# Substitutions in a nanobody modelled on a RelE/ParE family toxin

The surface this nanobody covers is mostly helical, with exposed hydrophobic side chains lying among polar and acidic ones. It belongs to a type II toxin-antitoxin system RelE/ParE family toxin from Fangia hongkongensis.

Target sequence: MIKTFKHKGLKQLWEHGVSRGVQQKHVEKLLSILTALDNISNEQEILTLFYRLRPHQLHGKRNSWALDVNGNWRLTFELIDGDVYIVDYRDYH

Starting nanobody: QVQLQESGGGLVQAGGSLRLSCTTSGLIFPKYIYSWFRQAPGEEREFVGAIFPPFGLTDYADSVKGRFTISRDNAKNTFYLQMNSLKTEDTAVYYCAANRYRRSVRSEKDQYWGQGTQVTVSS

Backbone model:
Amino acid sequence: MIKTFKHKGLKQLWEHGVSRGVQQKHVEKLLSILTALDNISNEQEILTLFYRLRPHQLHGKRNSWALDVNGNWRLTFELIDGDVYIVDYRDYH
Amino acid sequence: QVQLQESGGGLVQAGGSLRLSCTTSGLIFPKYIYSWFRQAPGEEREFVGAIFPPFGLTDYADSVKGRFTISRDNAKNTFYLQMNSLKTEDTAVYYCAANRYRRSVRSEKDQYWGQGTQVTVSS
């Protein structure tokens, strides 16, 4: 389950359906990704559910993952004991 | 208010095809897993299949694999059950459903339900 967010706009989108903190063209895809993240249990499910988003672990942190969402935009999170933490969404140009 | 409404049921000959539709309202579309169930007379309601975000991942009951396909149209708030190669055993009331949780999707627990549509397959 998703436990925490770093990105405030993404948190408002997930918890309240308030989209002003994210680009409107990304809203449906972000909600779809978040719904899947709320339903995963392990790392294998990251690889299988998100294969088209090039899932990969971030250097220097075992539990940290990144997904390529649109262009340079990435969604990052930590997976710890089946729960998802520190969900962030950033433009990595 | 959450509402699900099935349509497209009817009478069809064995070997034929039929497409069911489920129109949804009051749901934030990508936050839910959408599914089809069916119930024959005197039987328990059984899972038919589900479509899960992202990328429209699907899961089907063994009895319908290869014959039934679930799809969705996000713009119309509608998801579909395409039923091909129909058999008399497919005769049932078909229900669409919505659920937040993948591990509950195959059970009747925690579902929002449609009202049902009759599908009758004649020999």

Numbering runs sequentially along each chain and follows no antibody scheme. Every structure and binding outcome here is a prediction, with no experimental measurement behind it.

At the start, the binder's CDR1 loop meets target Trp14, Leu31 and Thr35. CDR2 covers the stretch from Ser32 to Asn39 and a hydrophobic patch of Leu49, Phe50 and Leu53, while CDR3 faces Asp38, Asn39 and Glu45. Each trial modifies the running best, initially the starting nanobody, and is compared with it.

## Trial 1: P30Q/R100Y

P30Q/R100Y is predicted to weaken binding. In CDR1, Pro30 rests on target Leu31 and its backbone hydrogen-bonds to Thr35. In CDR3, Arg100 forms a salt bridge with target Asp38 and a backbone hydrogen bond to Asn39. The variant has no reliable pose, and either substitution could be responsible.

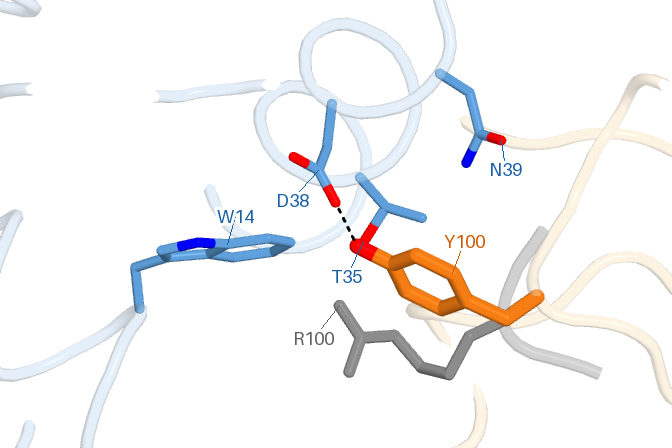
R100Y near target Trp14, Thr35, Asp38 and Asn39, with the old side chain gray, the new one orange and target residues blue. In every panel, a dashed line is a polar contact in that particular model; the text counts only contacts that most of the models share.

## Trial 2: P53N/Y101H

Computed binding goes down with P53N/Y101H. Pro53 in CDR2 only grazes target Ser32, and Tyr101 in CDR3 lightly touches Asp38 and Asn39. Such faint contacts do not explain why the variant's placement becomes uncertain, though replacing proline may loosen the loop.

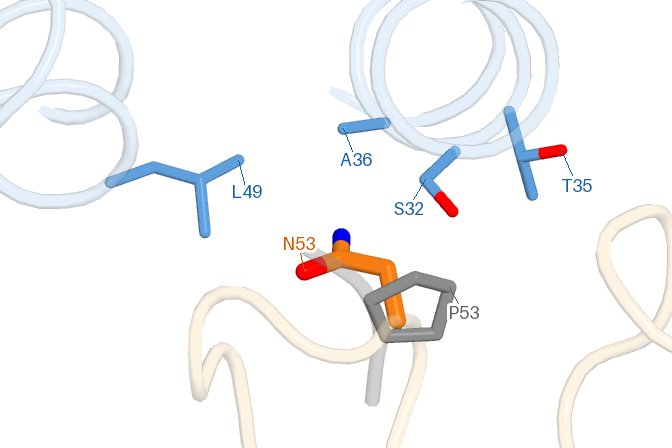
P53N near target Ser32, Thr35, Ala36 and Leu49.

## Trial 3: R100W

With R100W alone, predicted affinity falls sharply, and no dependable pose emerges. Tryptophan is large but uncharged, so it cannot replace arginine's salt bridge to target Asp38, a likely source of the loss.

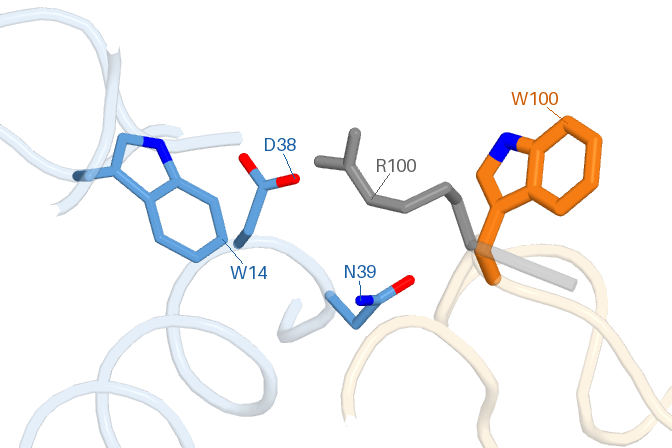
R100W beside target Trp14, Asp38 and Asn39.

## Trial 4: P53R/R100V

P53R/R100V is predicted to weaken binding greatly, leaving the pose unresolved. Valine removes the charge facing target Asp38, and an arginine added in CDR2, near Ser32, does not rescue the design. Its own effect is unknown.

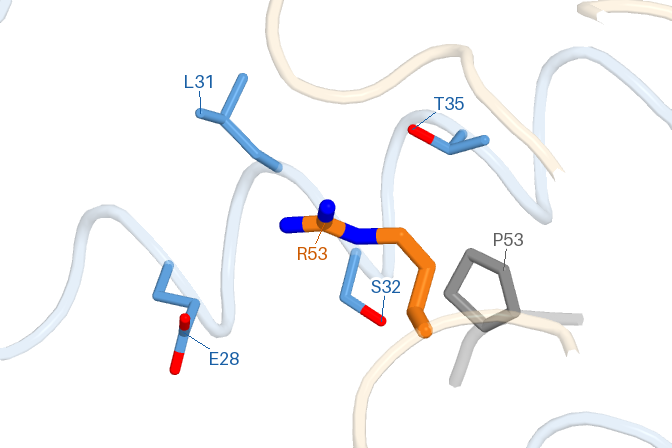
P53R near target Glu28, Leu31, Ser32 and Thr35, with the variant laid onto the earlier design's pose.

## Trial 5: F52M

F52M leaves computed binding about the same. Phe52 in CDR2 lies against target Ala36, Asn39 and Leu49, whereas methionine makes no lasting contact. The ring's packing therefore seems dispensable. The starting design remains the running best.

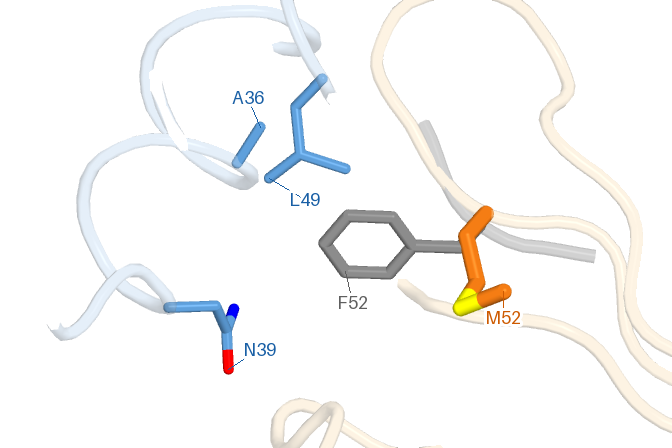
F52M beside target Ala36, Asn39 and Leu49.

## Trial 6: P54D/L57S

Predicted affinity falls steeply with P54D/L57S. In CDR2, Pro54 sits against target Ser32 and Ala36, and Leu57 against Leu49. The variant cannot be placed with confidence. Both new residues are polar and probably cover this surface poorly, but their effects cannot be separated.

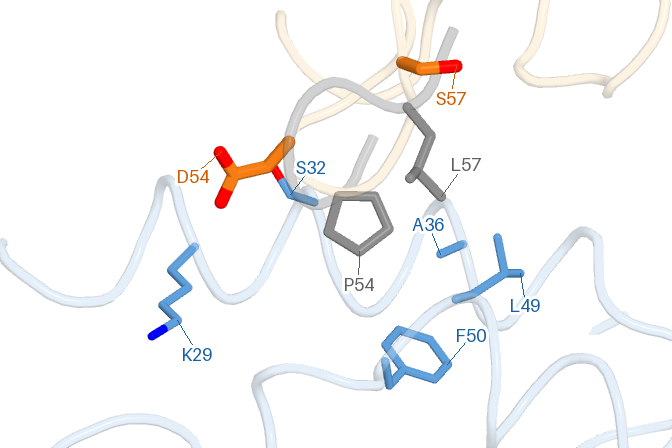
P54D/L57S near target Lys29, Ser32, Ala36, Leu49 and Phe50.

## Trial 7: P30F

Computed binding is essentially unchanged by P30F. Phenylalanine keeps the contact with target Leu31 and the backbone hydrogen bond to Thr35, and also reaches Glu28. Binder Pro53 gains contact with Ala36 and Pro54 with Ile33, while Phe52 loses its packing. These shifts may offset one another, and the substitution is not kept.

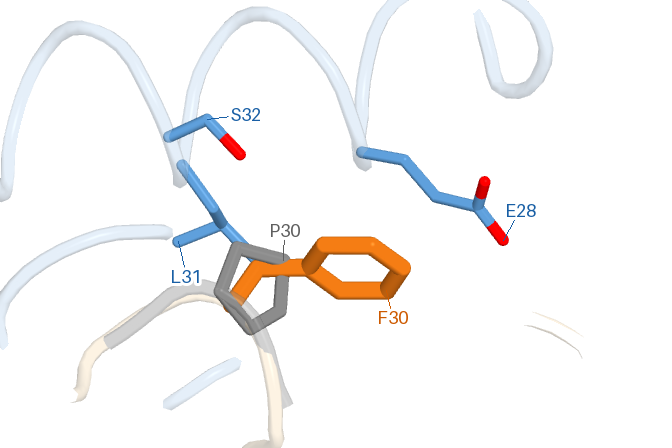
P30F beside target Glu28, Leu31 and Ser32.

## Trial 8: R100H/Y101D

R100H/Y101D makes computed binding go down a long way, with no trustworthy pose. Histidine, mostly uncharged at neutral pH, is a poor stand-in for the arginine paired with target Asp38. Aspartate at 101 may add repulsion from that same acid.

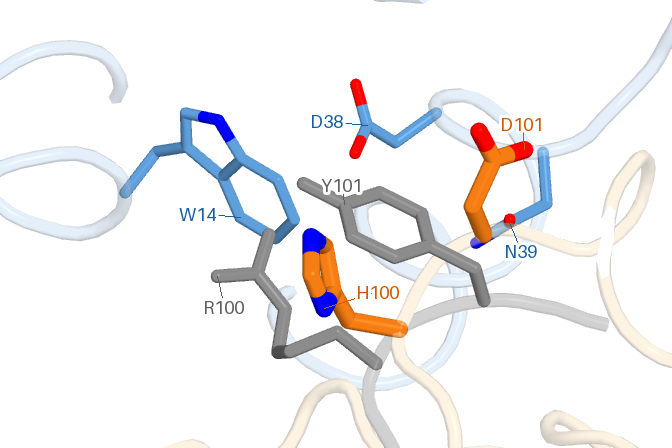
R100H/Y101D near target Trp14, Asp38 and Asn39.

## Trial 9: N99I/E108P

For N99I/E108P, predicted affinity falls heavily and the pose becomes uncertain. Neither original CDR3 residue touches the target consistently, so contacts offer no explanation. The pair may disturb the shape of the loop.

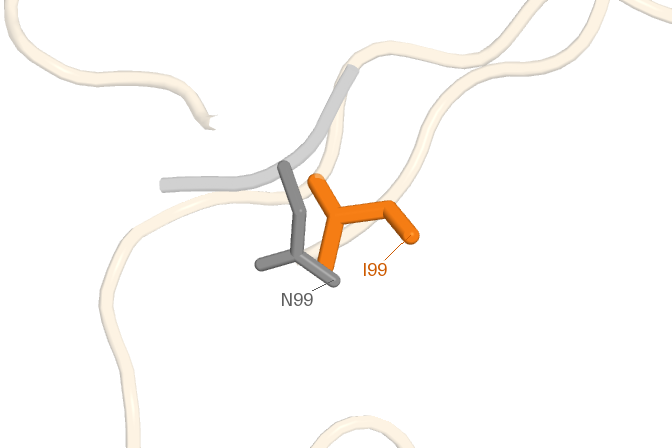
N99I, with no target residue close enough to be drawn.

## Trial 10: P54W/Y101R

P54W/Y101R is predicted to strengthen binding. Where Pro54 meets target Ser32 and Ala36, tryptophan spreads over Thr35, Ala36 and Asn39. Arg101 turns a glancing contact into a salt bridge with target Asp38 and a hydrogen bond to its backbone. Binder Phe52 loses its packing, apparently an affordable cost. Broader coverage and added charge pairing could both contribute, and the pair enters the running best.

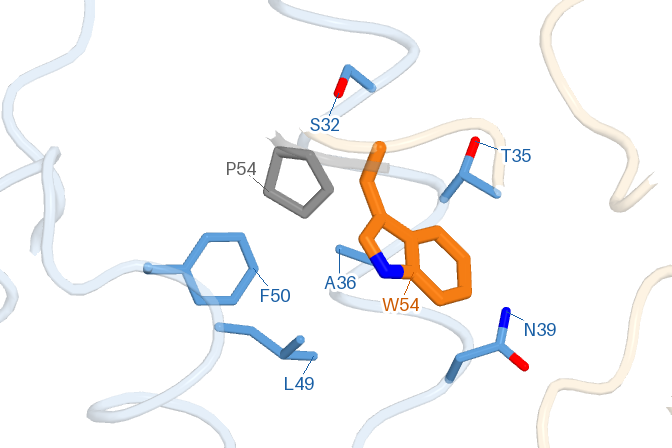
P54W among target Ser32, Thr35, Ala36, Asn39, Leu49 and Phe50.

## Trial 11: R100Y

R100Y sends computed binding sharply down. Tyrosine keeps the backbone hydrogen bond to target Asn39 but loses the salt bridge to Asp38, while binder Ile28 gains contact with Gly17. This points to the charged side chain as what matters at 100, even with Arg101 next door.

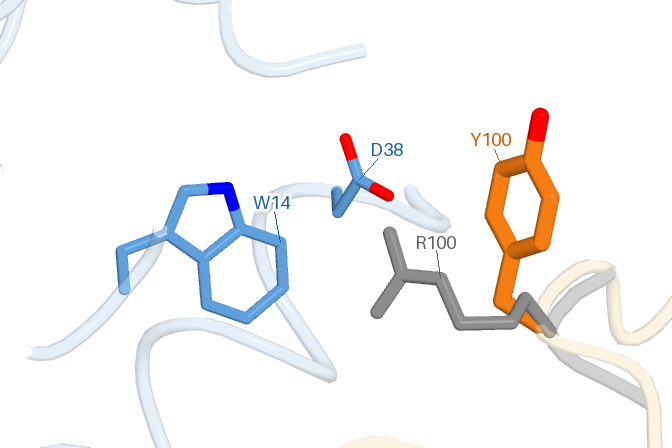
R100Y beside target Trp14 and Asp38.

## Trial 12: F55L/R102T

A large fall in predicted affinity follows F55L/R102T. Phe55 in CDR2 lies on target Leu49 and Phe50. Arg102 in CDR3 forms a salt bridge with Glu45 and meets Asn39 through packing and a backbone hydrogen bond. The variant has no convincing pose, and the smaller hydrophobe, the lost charge or both may be the cause.

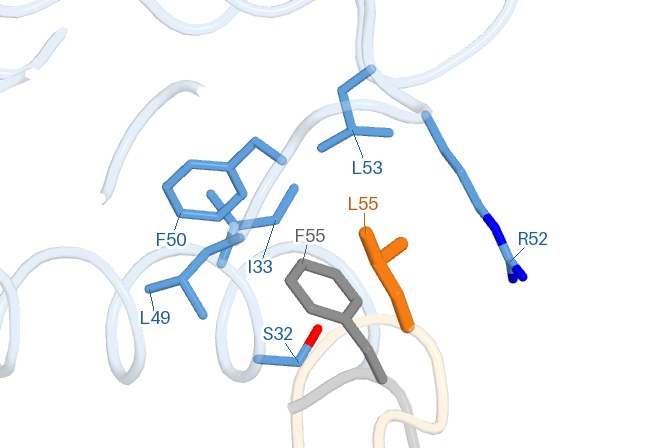
F55L near target Ser32, Ile33, Leu49, Phe50, Arg52 and Leu53.

## Trial 13: P30M

With P30M, predicted affinity rises. Proline at this stage touches only target Leu31; methionine also reaches Glu28, and binder Phe55 gains contact with Leu53. Phenylalanine reached the same two residues in an earlier background without benefit, so reach alone is an incomplete explanation. Methionine's flexibility may help, and it is carried forward.

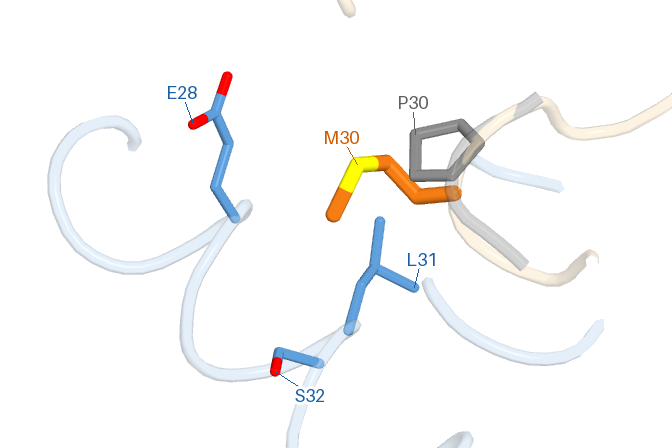
P30M beside target Glu28, Leu31 and Ser32.

## Trial 14: I28F/L57W

Computed binding goes up with I28F/L57W. In CDR1, position 28 trades contact with target His16 for Gly17 and Leu31. In CDR2, tryptophan settles against Leu49, which leucine by now only brushes. The rings plausibly bury more nonpolar surface, though neither can be credited alone. Both join the running best.

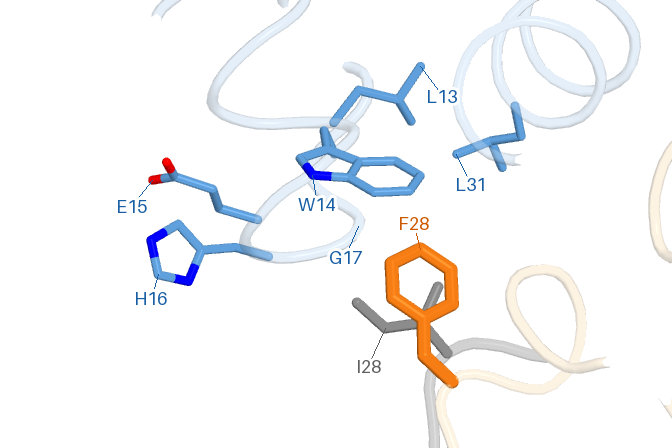
I28F among target Leu13, Trp14, Glu15, His16, Gly17 and Leu31.

## Trial 15: F55H

F55H is predicted to weaken binding. Phe55 now contacts target Ile33, Leu49 and Phe50, with a backbone hydrogen bond to Ser32; histidine merely skims Ser32. Binder Trp57 gains Thr48 and Lys31 loses Thr35. The smaller, polar ring seems a poor match for this hydrophobic patch.

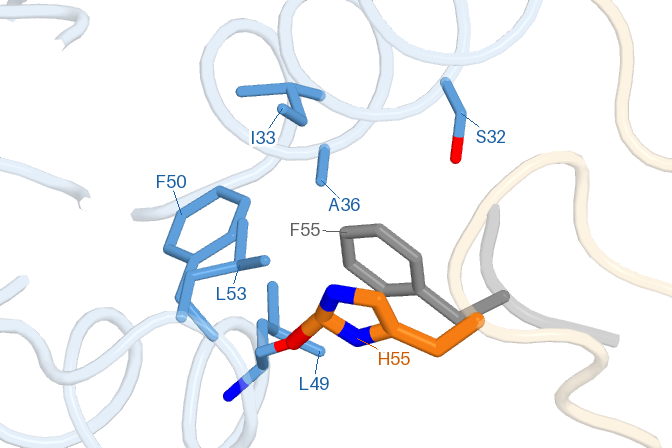
F55H near target Ser32, Ile33, Ala36, Leu49, Phe50 and Leu53.

## Trial 16: S104G

Predicted affinity holds steady with S104G. Neither serine nor glycine at this CDR3 position makes a persistent target contact, which fits the neutral result. The running best retains serine.

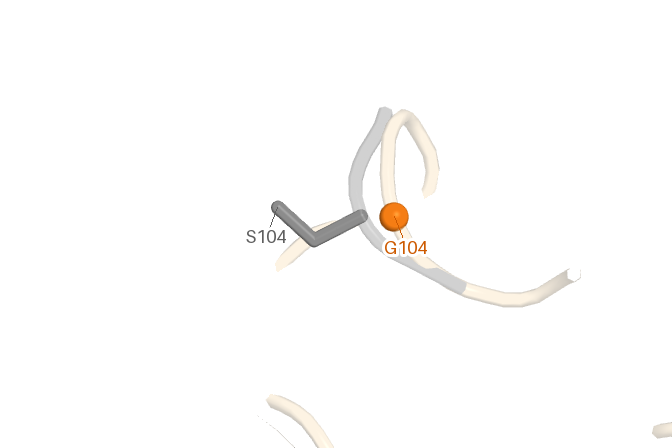
S104G, with no target residue close enough to be drawn.

## Trial 17: F55H/W57Y

Computed binding goes down for F55H/W57Y. Histidine hydrogen-bonds to the backbone of target Leu49 but gives up phenylalanine's contacts. Tyr57 loses tryptophan's hold on Leu49, and binder Lys31 again leaves Thr35. The new hydrogen bond apparently cannot repay the lost packing. Since F55H alone also lowers predicted affinity, tyrosine's share is unclear.

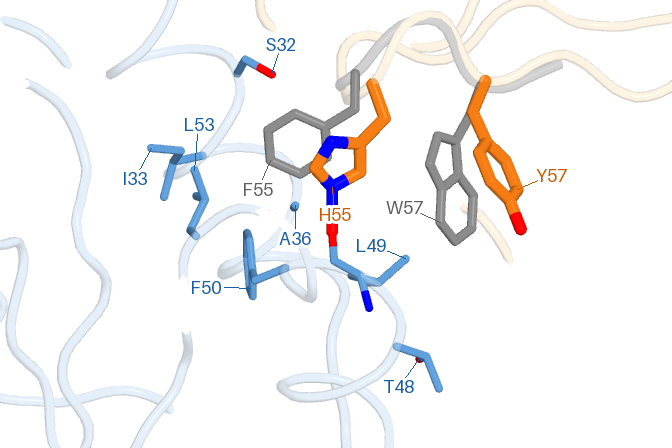
F55H/W57Y near target Ser32, Ile33, Ala36, Thr48, Leu49, Phe50 and Leu53.

## Trial 18: R100Y/R101E

Predicted affinity falls with R100Y/R101E. Neither new residue stays in contact with the target, so both salt bridges to Asp38 disappear, along with the hydrogen bonds to Asp38 and Asn39 and Arg100's packing on Trp14. Binder Arg102 also stops packing against Asn39. Losing two positive charges and adding a negative one probably disfavors this acidic site.

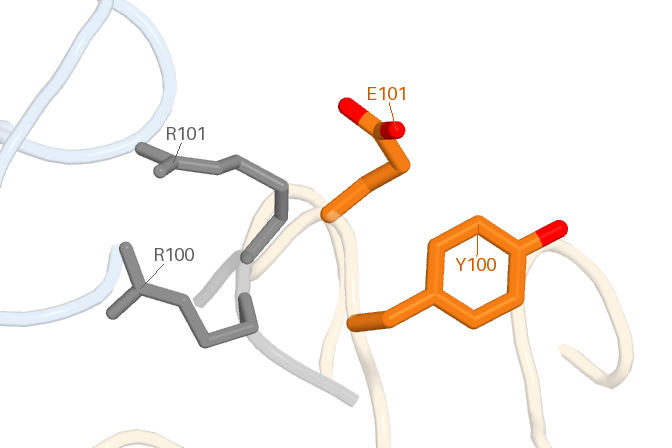
R100Y/R101E with the old binder laid onto the new pose, and no target residue close enough to be drawn.

## The final design

The best design overall comes from trial 14 and carries I28F/P30M/P54W/L57W/Y101R. Its predicted binding is far stronger than that of the starting nanobody, and its interface is modelled with confidence.

Final sequence: QVQLQESGGGLVQAGGSLRLSCTTSGLFFMKYIYSWFRQAPGEEREFVGAIFPWFGWTDYADSVKGRFTISRDNAKNTFYLQMNSLKTEDTAVYYCAANRRRRSVRSEKDQYWGQGTQVTVSS

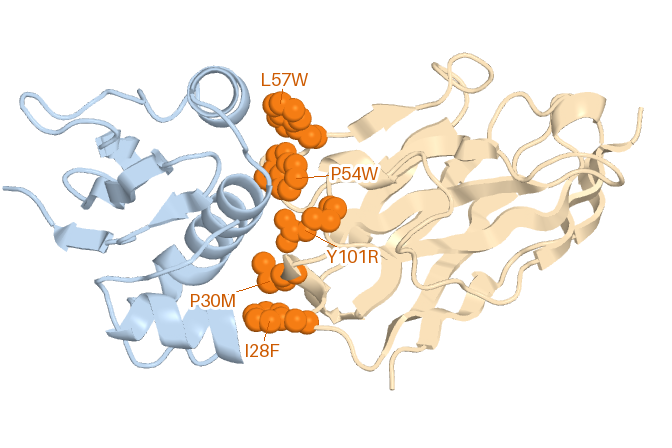
The whole final complex, with the target pale blue, the binder pale orange and side chains that differ from the start as orange spheres.

## What this target wants from a binder

The predictions favor positive charge in CDR3. Arg100 and Arg101 pair with target Asp38, and Arg102 with Glu45. The evidence is firmest for Arg100, where every replacement tried comes with lower computed binding; positions 101 and 102 change only alongside other substitutions.

In CDR2, they favor large, nonpolar rings: Trp54 over target Thr35, Ala36 and Asn39, Phe55 on Ile33, Leu49 and Phe50, and Trp57 against Leu49. Of these, only Phe55 is tested alone. In CDR1, they favor hydrophobic Phe28 and flexible Met30 around target Leu31, while the untested Lys31 holds Trp14.

The changes to avoid, on these predictions, are removing CDR3 arginines, placing acids near target Asp38 and making the CDR2 contact face more polar. Binder positions 52 and 104 tolerate the substitutions tried, but the results with Pro53 and the Asn99/Glu108 pair suggest caution even where a residue has little or no contact with the target.